Scientist: How does a helical binder grip strands that offer mostly serines, glycines and lysines, with little hydrophobic surface to bury?

The target is a DUF3224 domain-containing protein from Candidatus Pelagibacterales: MKKLLILCVFTLFNTYSFAETGKFNASGMGSWEVNVMDAGNGNMSITYDGNAGLSDKEDGSIFDKSTMHCIGGLTLTSGKFDDETGMCTFYLSDGEKVFINYKGKGTGGVGGSGNFIIIGGTGKYANISGTGFSSRQNLKGKAGMAHSMNQMSGEYTF

The starting binder has 63 residues: NEDEFDKDDLKSQIEEAIEEAGGDKSALRSALVKIFSRAFDKVDDQDDIEGLNRLFFALNAAI

A model of the two together, with the target as the first chain:
């Protein structure tokens, strides 16, 4: 009796801690409100604030059926940029959030790519880490807005 | 010089990743992300940046 109770208590205190690693390959279309300061000759300062809905090709990805809200900015020099920086919140289908920082390079009105890092999250994702690569292709749309097809791929651990 | 962007080296890495994946799309996606992440860190030429963006977007969409 006493040895069995000690064994049961000991096994309860030896909880298994499992880090969950996943892959993601999310894609969707985004719409972004933009502010532009135009200095001529393809020289601009641009900020953006917008959202995308996402689906994911990787089984079990936390980003499937999520939305992302990003705020960022970039400077065009003769129509090109290498200084995009932004932050995104992902609203996951389980009701939690994940946050990323990203940096990008590209061509204004055409597209861009960059690396990002997962910097945190809520609930079970509080200690999430990961990295990824993002890519976008711009689409035509309403003046004062930017539109894009977006892809985001990488790995996470939480 | 392994610190400089090299288009032929990128092509070789992609071809090797396709062969090594052996039809496993998830493995190929992971390999491509790493290949392009490293290439993008090296690239400074604006035409090459645009080319990498277009190539990754197309390959990733296809798999």
């Amino acid at each position: 009796m006493k040895k069995l109770l000690i064994l049961c208590v000991f096994t309860l205190f030896n909880t298994y801690s499992f880090a969950e690693t996943g892959k993601f390959n999310a894609s969707g279309m985004g719409s972004w409100e933009v502010n532009v300061m135009d200095a001529g000759n393809g020289n601009m300062s641009i900020t953006y604030d917008g959202n995308a809905g996402l689906s994911d090709k990787e089984d079990g990805s936390i980003f499937d059926k999520s939305t992302m809200h990003c705020i960022g900015g970039l400077t065009l020099t003769s129509g090109k940029f290498d200084d995009e920086t932004g932050m995104c919140t992902f609203y996951l289908s389980d009701g939690e959030k994940v946050f990323i920082n990203y940096k990008g390079k590209g061509t204004g009105g055409v597209g861009g790519s960059g690396n990002f890092i997962i910097i945190g999250g809520t609930g079970k994702y509080a200690n999430i880490s990961g990295t990824g690569f993002s890519s976008r292709q711009n689409l035509k749309g309403k003046a004062g807005m930017a539109h894009s097809m977006n892809q985001m791929s990488g790995e996470y651990t939480f | 010089n392994e610190d400089e962007f090299d288009k032929d080296d990128l092509k070789s890495q992609i071809e090797e990743a396709i062969e090594e994946a052996g039809g496993d799309k998830s493995a190929l996606r992971s390999a491509l992300v790493k290949i392009f992440s490293r290439a993008f860190d090296k690239v400074d030429d604006q035409d090459d940046i645009e080319g990498l963006n277009r190539l990754f977007f197309a390959l990733n969409a296809a798999i």

Colleague: Every structure and binding effect here is a computed estimate, and none is a measurement.

Scientist: With V33→A in helix 2, does the binder hold on as well as before?

Colleague: Yes, it is predicted to hold even better. Alanine still rests on target S153, and binder S30 and K34 gain a hydrogen bond and a salt bridge to target E155. A smaller side chain may let the helix settle closer. This becomes the baseline.

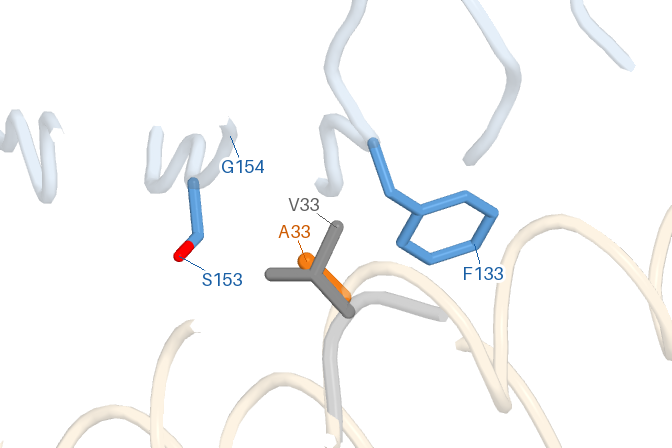
V33→A near target F133, S153 and G154, with the old side chain gray, the new one orange and target residues blue. These views use one predicted model apiece and draw its polar contacts as dashes; only those that persist from model to model count as bonds in the text.

Scientist: Is it true that A61→Q, in helix 3, binds more poorly?

Colleague: No, predicted binding is comparable. Alanine's backbone hydrogen bond to target K57 goes, and glutamine only grazes K57, M149 and Q151. The baseline stays.

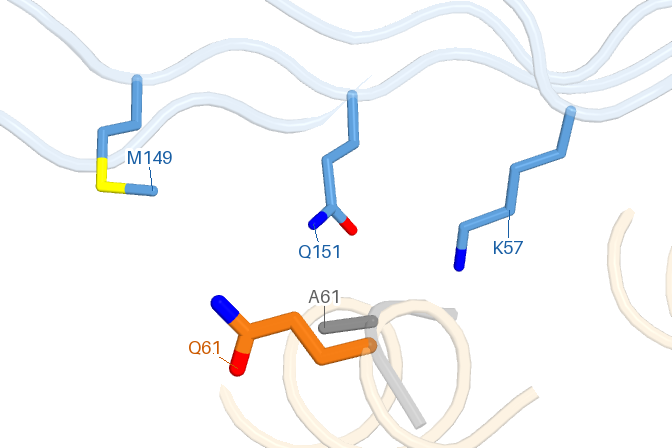
A61→Q near target K57, M149 and Q151.

Scientist: Does F40→W + F56→W + F57→T bind better?

Colleague: No, far worse in the prediction. Both tryptophans gain hydrogen bonds, but T57 gives up phenylalanine's packing around target S135 and Q137, and binder N53 loses its bonds to the target backbone. No single mutation can be blamed.

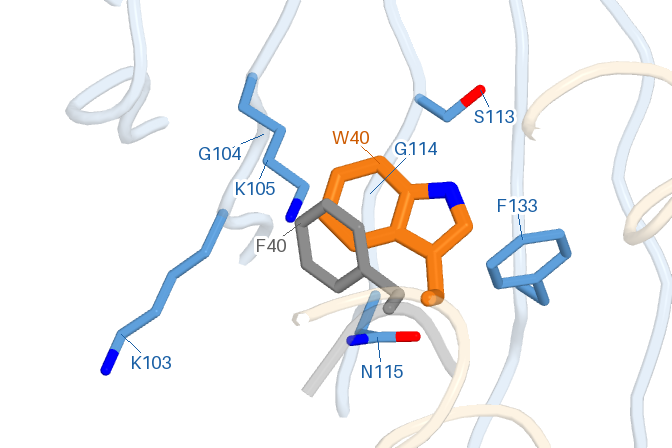
F40→W near target K105, S113 and F133.

Scientist: Does F40→W + V43→A + F56→W disrupt association?

Colleague: Yes, predicted association weakens. Both tryptophans touch more of the target, and A43, in the binder's loop, keeps the backbone bond to target K105. The contacts don't explain the decline.

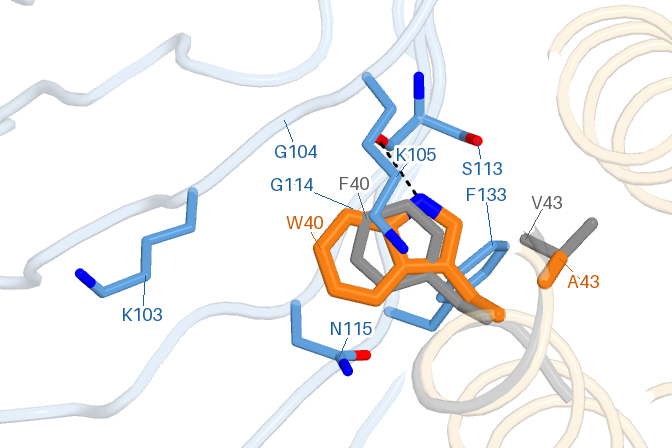
F40→W and V43→A near target K105, S113 and F133.

Scientist: Should R29→K + V43→K + N53→R be considered a downgrade?

Colleague: Yes, a large predicted one, with no reliable placement of the binder. In the baseline, R29 pairs with target E58, and N53 bonds to the backbone of target G112 and R136. Arginine may be too long for that spot, and K43 could repel target K105.

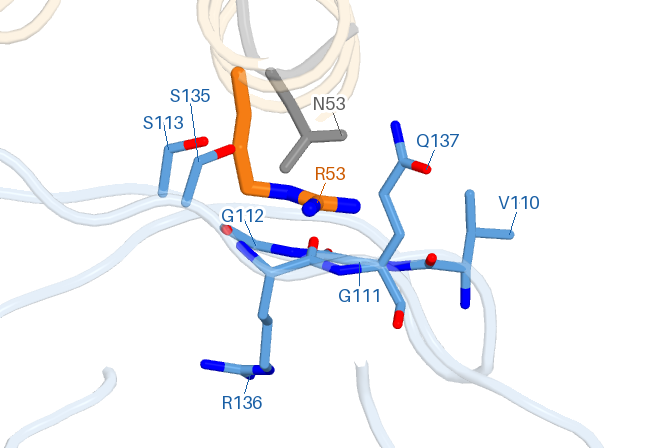
N53→R laid onto the baseline pose, near target G112, S135 and R136.

Scientist: Briefly, what is the expected effect of Q46→N in helix 3?

Colleague: It is expected to diminish binding sharply. Asparagine still lies against target K80 and adds a hydrogen bond to T107, so the contacts leave this unexplained.

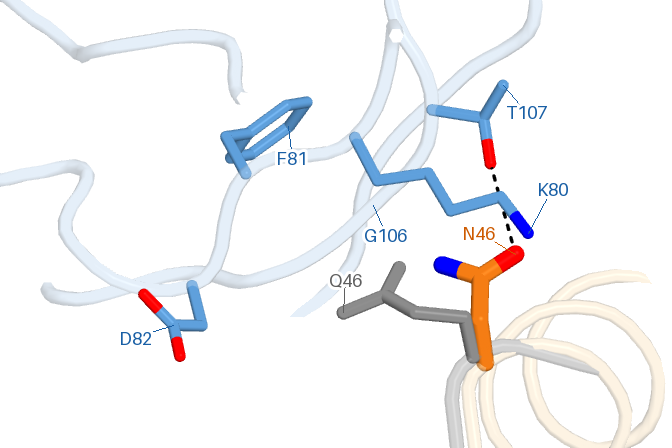
Q46→N near target K80 and T107.

Scientist: Does N60→P hold on as well as the baseline?

Colleague: No, it is predicted to hold far less well, and its position is uncertain. Proline cannot make asparagine's side-chain bonds to target N25 and Q151, and it may distort helix 3.

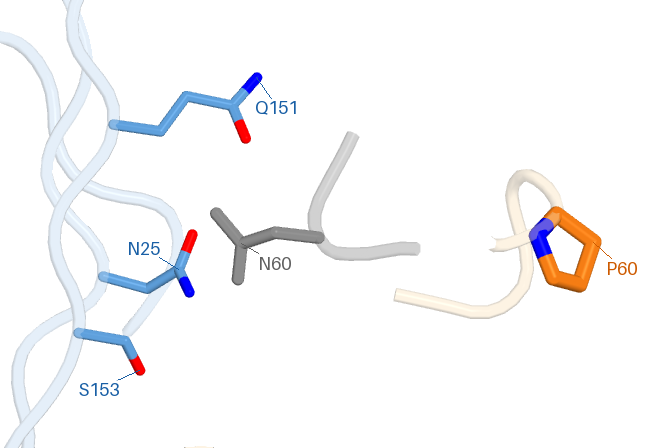
N60→P laid onto the baseline pose, near target N25, Q151 and S153.

Scientist: Am I right that F40→W + Q46→P + F57→T binds more poorly?

Colleague: No, it is predicted to bind more strongly. W40 extends phenylalanine's footprint to target K103, G104 and N115 and bonds to the S113 backbone. T57 trades broad packing for hydrogen bonds to target S135 and Q137. P46 still touches target K80, and proline often suits the start of a helix. The credit is shared, and all three join the baseline.

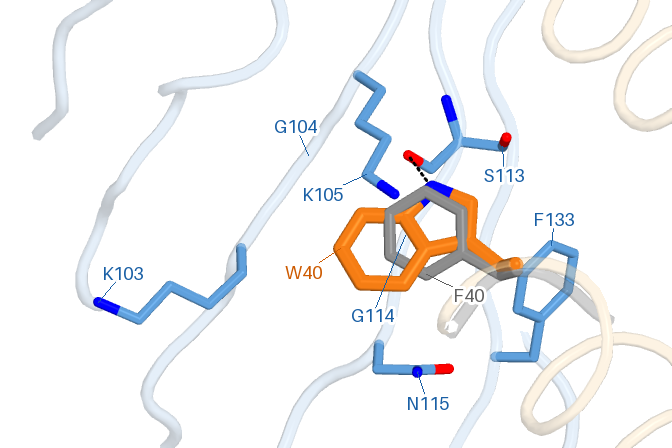
F40→W near target K103, G104, K105, S113 and N115.

Scientist: Does N53→Q improve binding?

Colleague: No, the prediction is far worse, with no dependable pose. Asparagine bonds to target Q137 and the backbone of G112 and R136. One more methylene may overshoot those partners, suggesting that space here is tight.

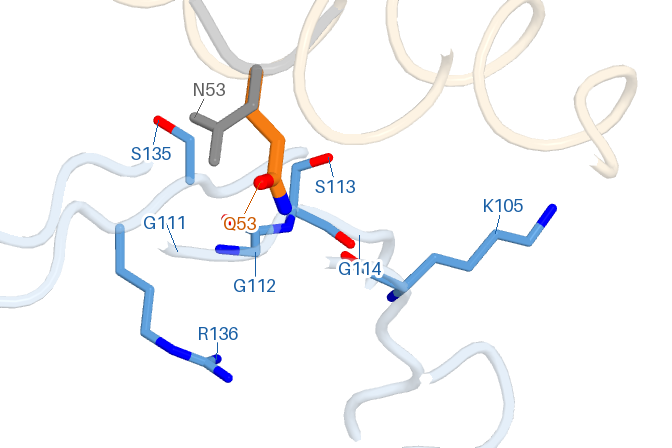
N53→Q laid onto the baseline pose, near target G112, S113 and R136.

Scientist: Does R38→E + N53→T + F56→W disrupt association?

Colleague: No, it is predicted to promote it. T53 gives up asparagine's bonds but nestles against target G112 and S113, hydrogen bonding to the serine. W56 keeps phenylalanine's contacts with target F133 and S135 and spreads onto S134 and Q151 through S153. Binder position 38 has no lasting contact either way. W56 appeared in weaker designs too, so its value may depend on its neighbors. All three carry forward.

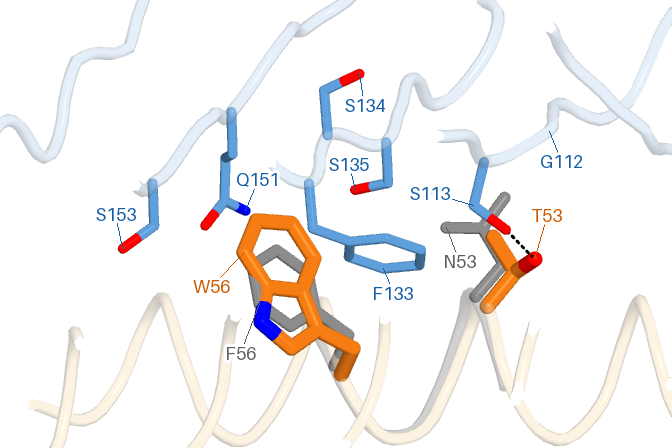
F56→W and N53→T near target G112, S113, F133 and S153.

Scientist: Is F36→K + S37→V + V43→Q a downgrade?

Colleague: Yes, a severe one by prediction, and the binder cannot be placed reliably. Lysine puts a charge where F36 meets target F133, and valine lacks the hydroxyl that S37 offers target N115. Either could matter, as could the loop mutation.

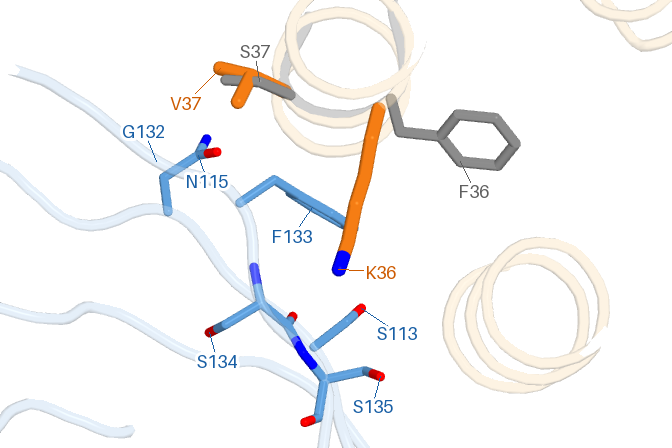
S37→V and F36→K laid onto the baseline pose, near target N115 and F133.

Scientist: In short, what should R29→Q + D44→R + I49→F do?

Colleague: It should greatly diminish predicted binding, and no trustworthy pose emerges. Glutamine cannot form the salt bridge to target E58. Meanwhile, R44 brings positive charge near target K105, and F49 adds bulk where isoleucine lies against that lysine. The effects can't be separated.

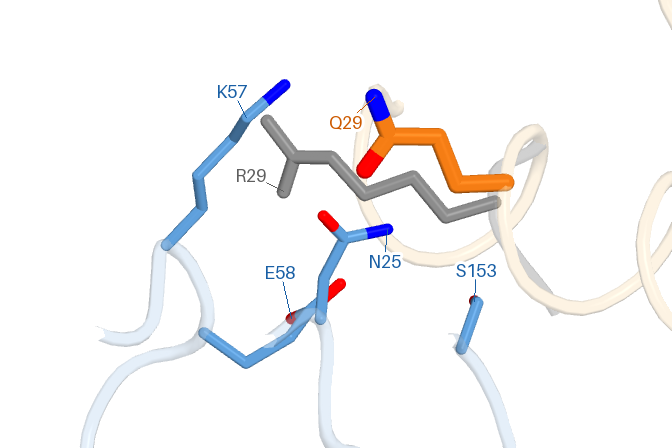
R29→Q laid onto the baseline pose, near target N25, K57 and E58.

Scientist: With W40→F alone, does the binder hold on as well?

Colleague: No, it is predicted to hold less well. Phenylalanine loses target K103 and N115, plus the bond to the S113 backbone. This isolates tryptophan's benefit in this baseline, probably because its broad ring covers the glycine-rich surface and its NH donates a hydrogen bond.

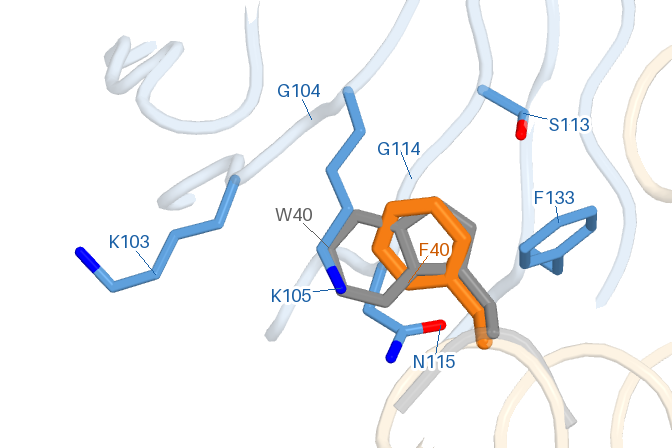
W40→F near target K103, S113 and N115.

Scientist: Would W40→F + I49→V + W56→Y bind more poorly than the baseline?

Colleague: Yes, much more poorly in the prediction. Both smaller rings cover less, with Y56 touching only target F133 and G154. V49 still meets target K105, but binder E50 loses its salt bridge to target K80.

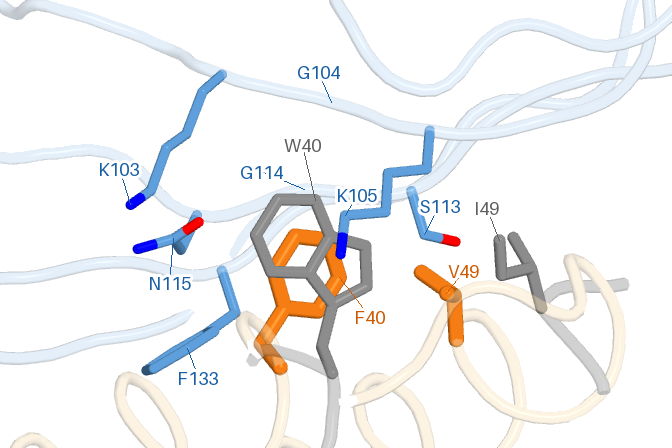
W40→F and I49→V near target K105, S113 and F133.

Scientist: Is binding better with S30→Y + W40→K + I49→Q?

Colleague: No, it is computed to be far worse, with no credible pose. Tyrosine may crowd the spot where serine bonds to target E155. K40 replaces the broad ring with a positive charge beside target K103 and K105, and Q49 makes a hydrophobic contact polar. Any of these could contribute.

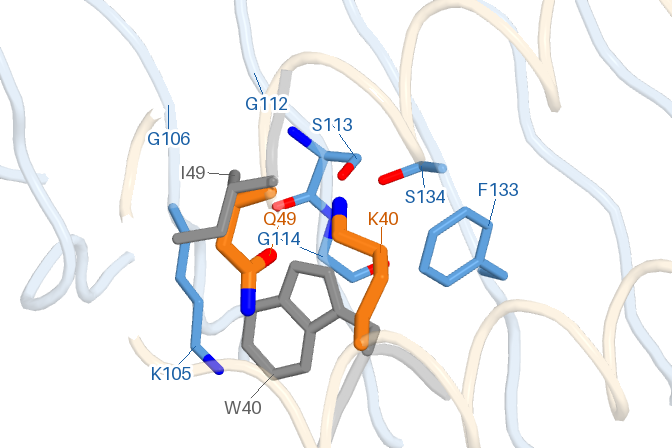
W40→K and I49→Q laid onto the baseline pose, near target K105, S113 and F133.

Scientist: Does R29→E disrupt association?

Colleague: Yes, severely in the prediction, leaving the pose uncertain. Arginine lies against target N25 and K57 and pairs with E58. Reversing its charge probably turns that attraction into repulsion, which nearby K57 apparently cannot offset.

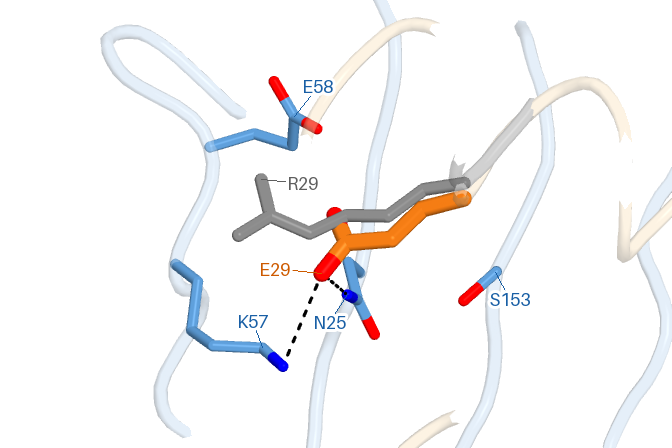
R29→E near target N25, K57 and E58.

Scientist: Should S26→A + D41→E + N60→F count as a downgrade?

Colleague: Yes, a large predicted downgrade. A26 loses serine's hydrogen bonds to target K23 and E58, while F60 swaps bonds to target N25 and Q151 for packing. E41 keeps its bond to target N115. The lost polar contacts are plausible causes.

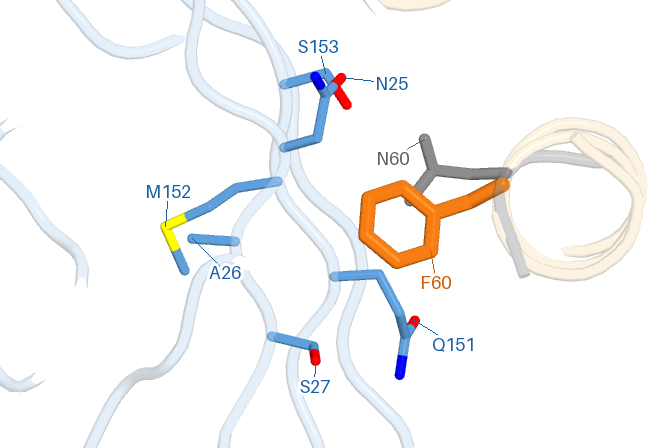
N60→F near target N25, S27 and Q151.

Scientist: Which design is best overall?

Colleague: The one carrying V33→A + R38→E + F40→W + Q46→P + N53→T + F56→W + F57→T. It is predicted to bind far better than the starting binder, and its interface is modelled with confidence.

Its sequence is: NEDEFDKDDLKSQIEEAIEEAGGDKSALRSALAKIFSEAWDKVDDPDDIEGLTRLWTALNAAI

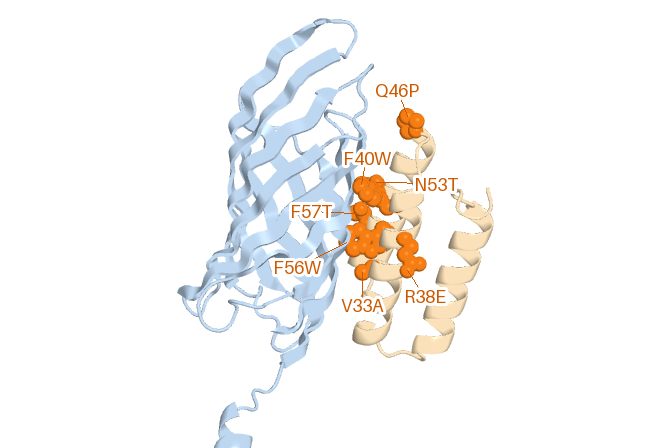
The final complex, with the target pale blue, the binder pale orange and the mutated side chains as orange spheres.

Scientist: So what does this target want from a binder?

Colleague: The predictions favor broad rings over its small strand residues: tryptophan at binder position 40, across target K105, S113 and G114, and, with less certainty, at 56 beside F133. They favor compact side chains nearby, with alanine at 33 and threonines at 53 and 57, though the threonines arrive only in combinations. Binder F36 and I49 supply further packing.

Around that center, they favor matched polar partners, especially binder R29 with target E58. The best design also pairs its S26 with target K23 and E58, its E50 with target K80, and its N60 with target N25 and Q151.

They disfavor long side chains at binder position 53, smaller rings at 40, negative charge at 29, asparagine at 46 and proline at 60. Added positive charge near target K105 is also suspect, and extra contacts alone do not ensure better predicted binding.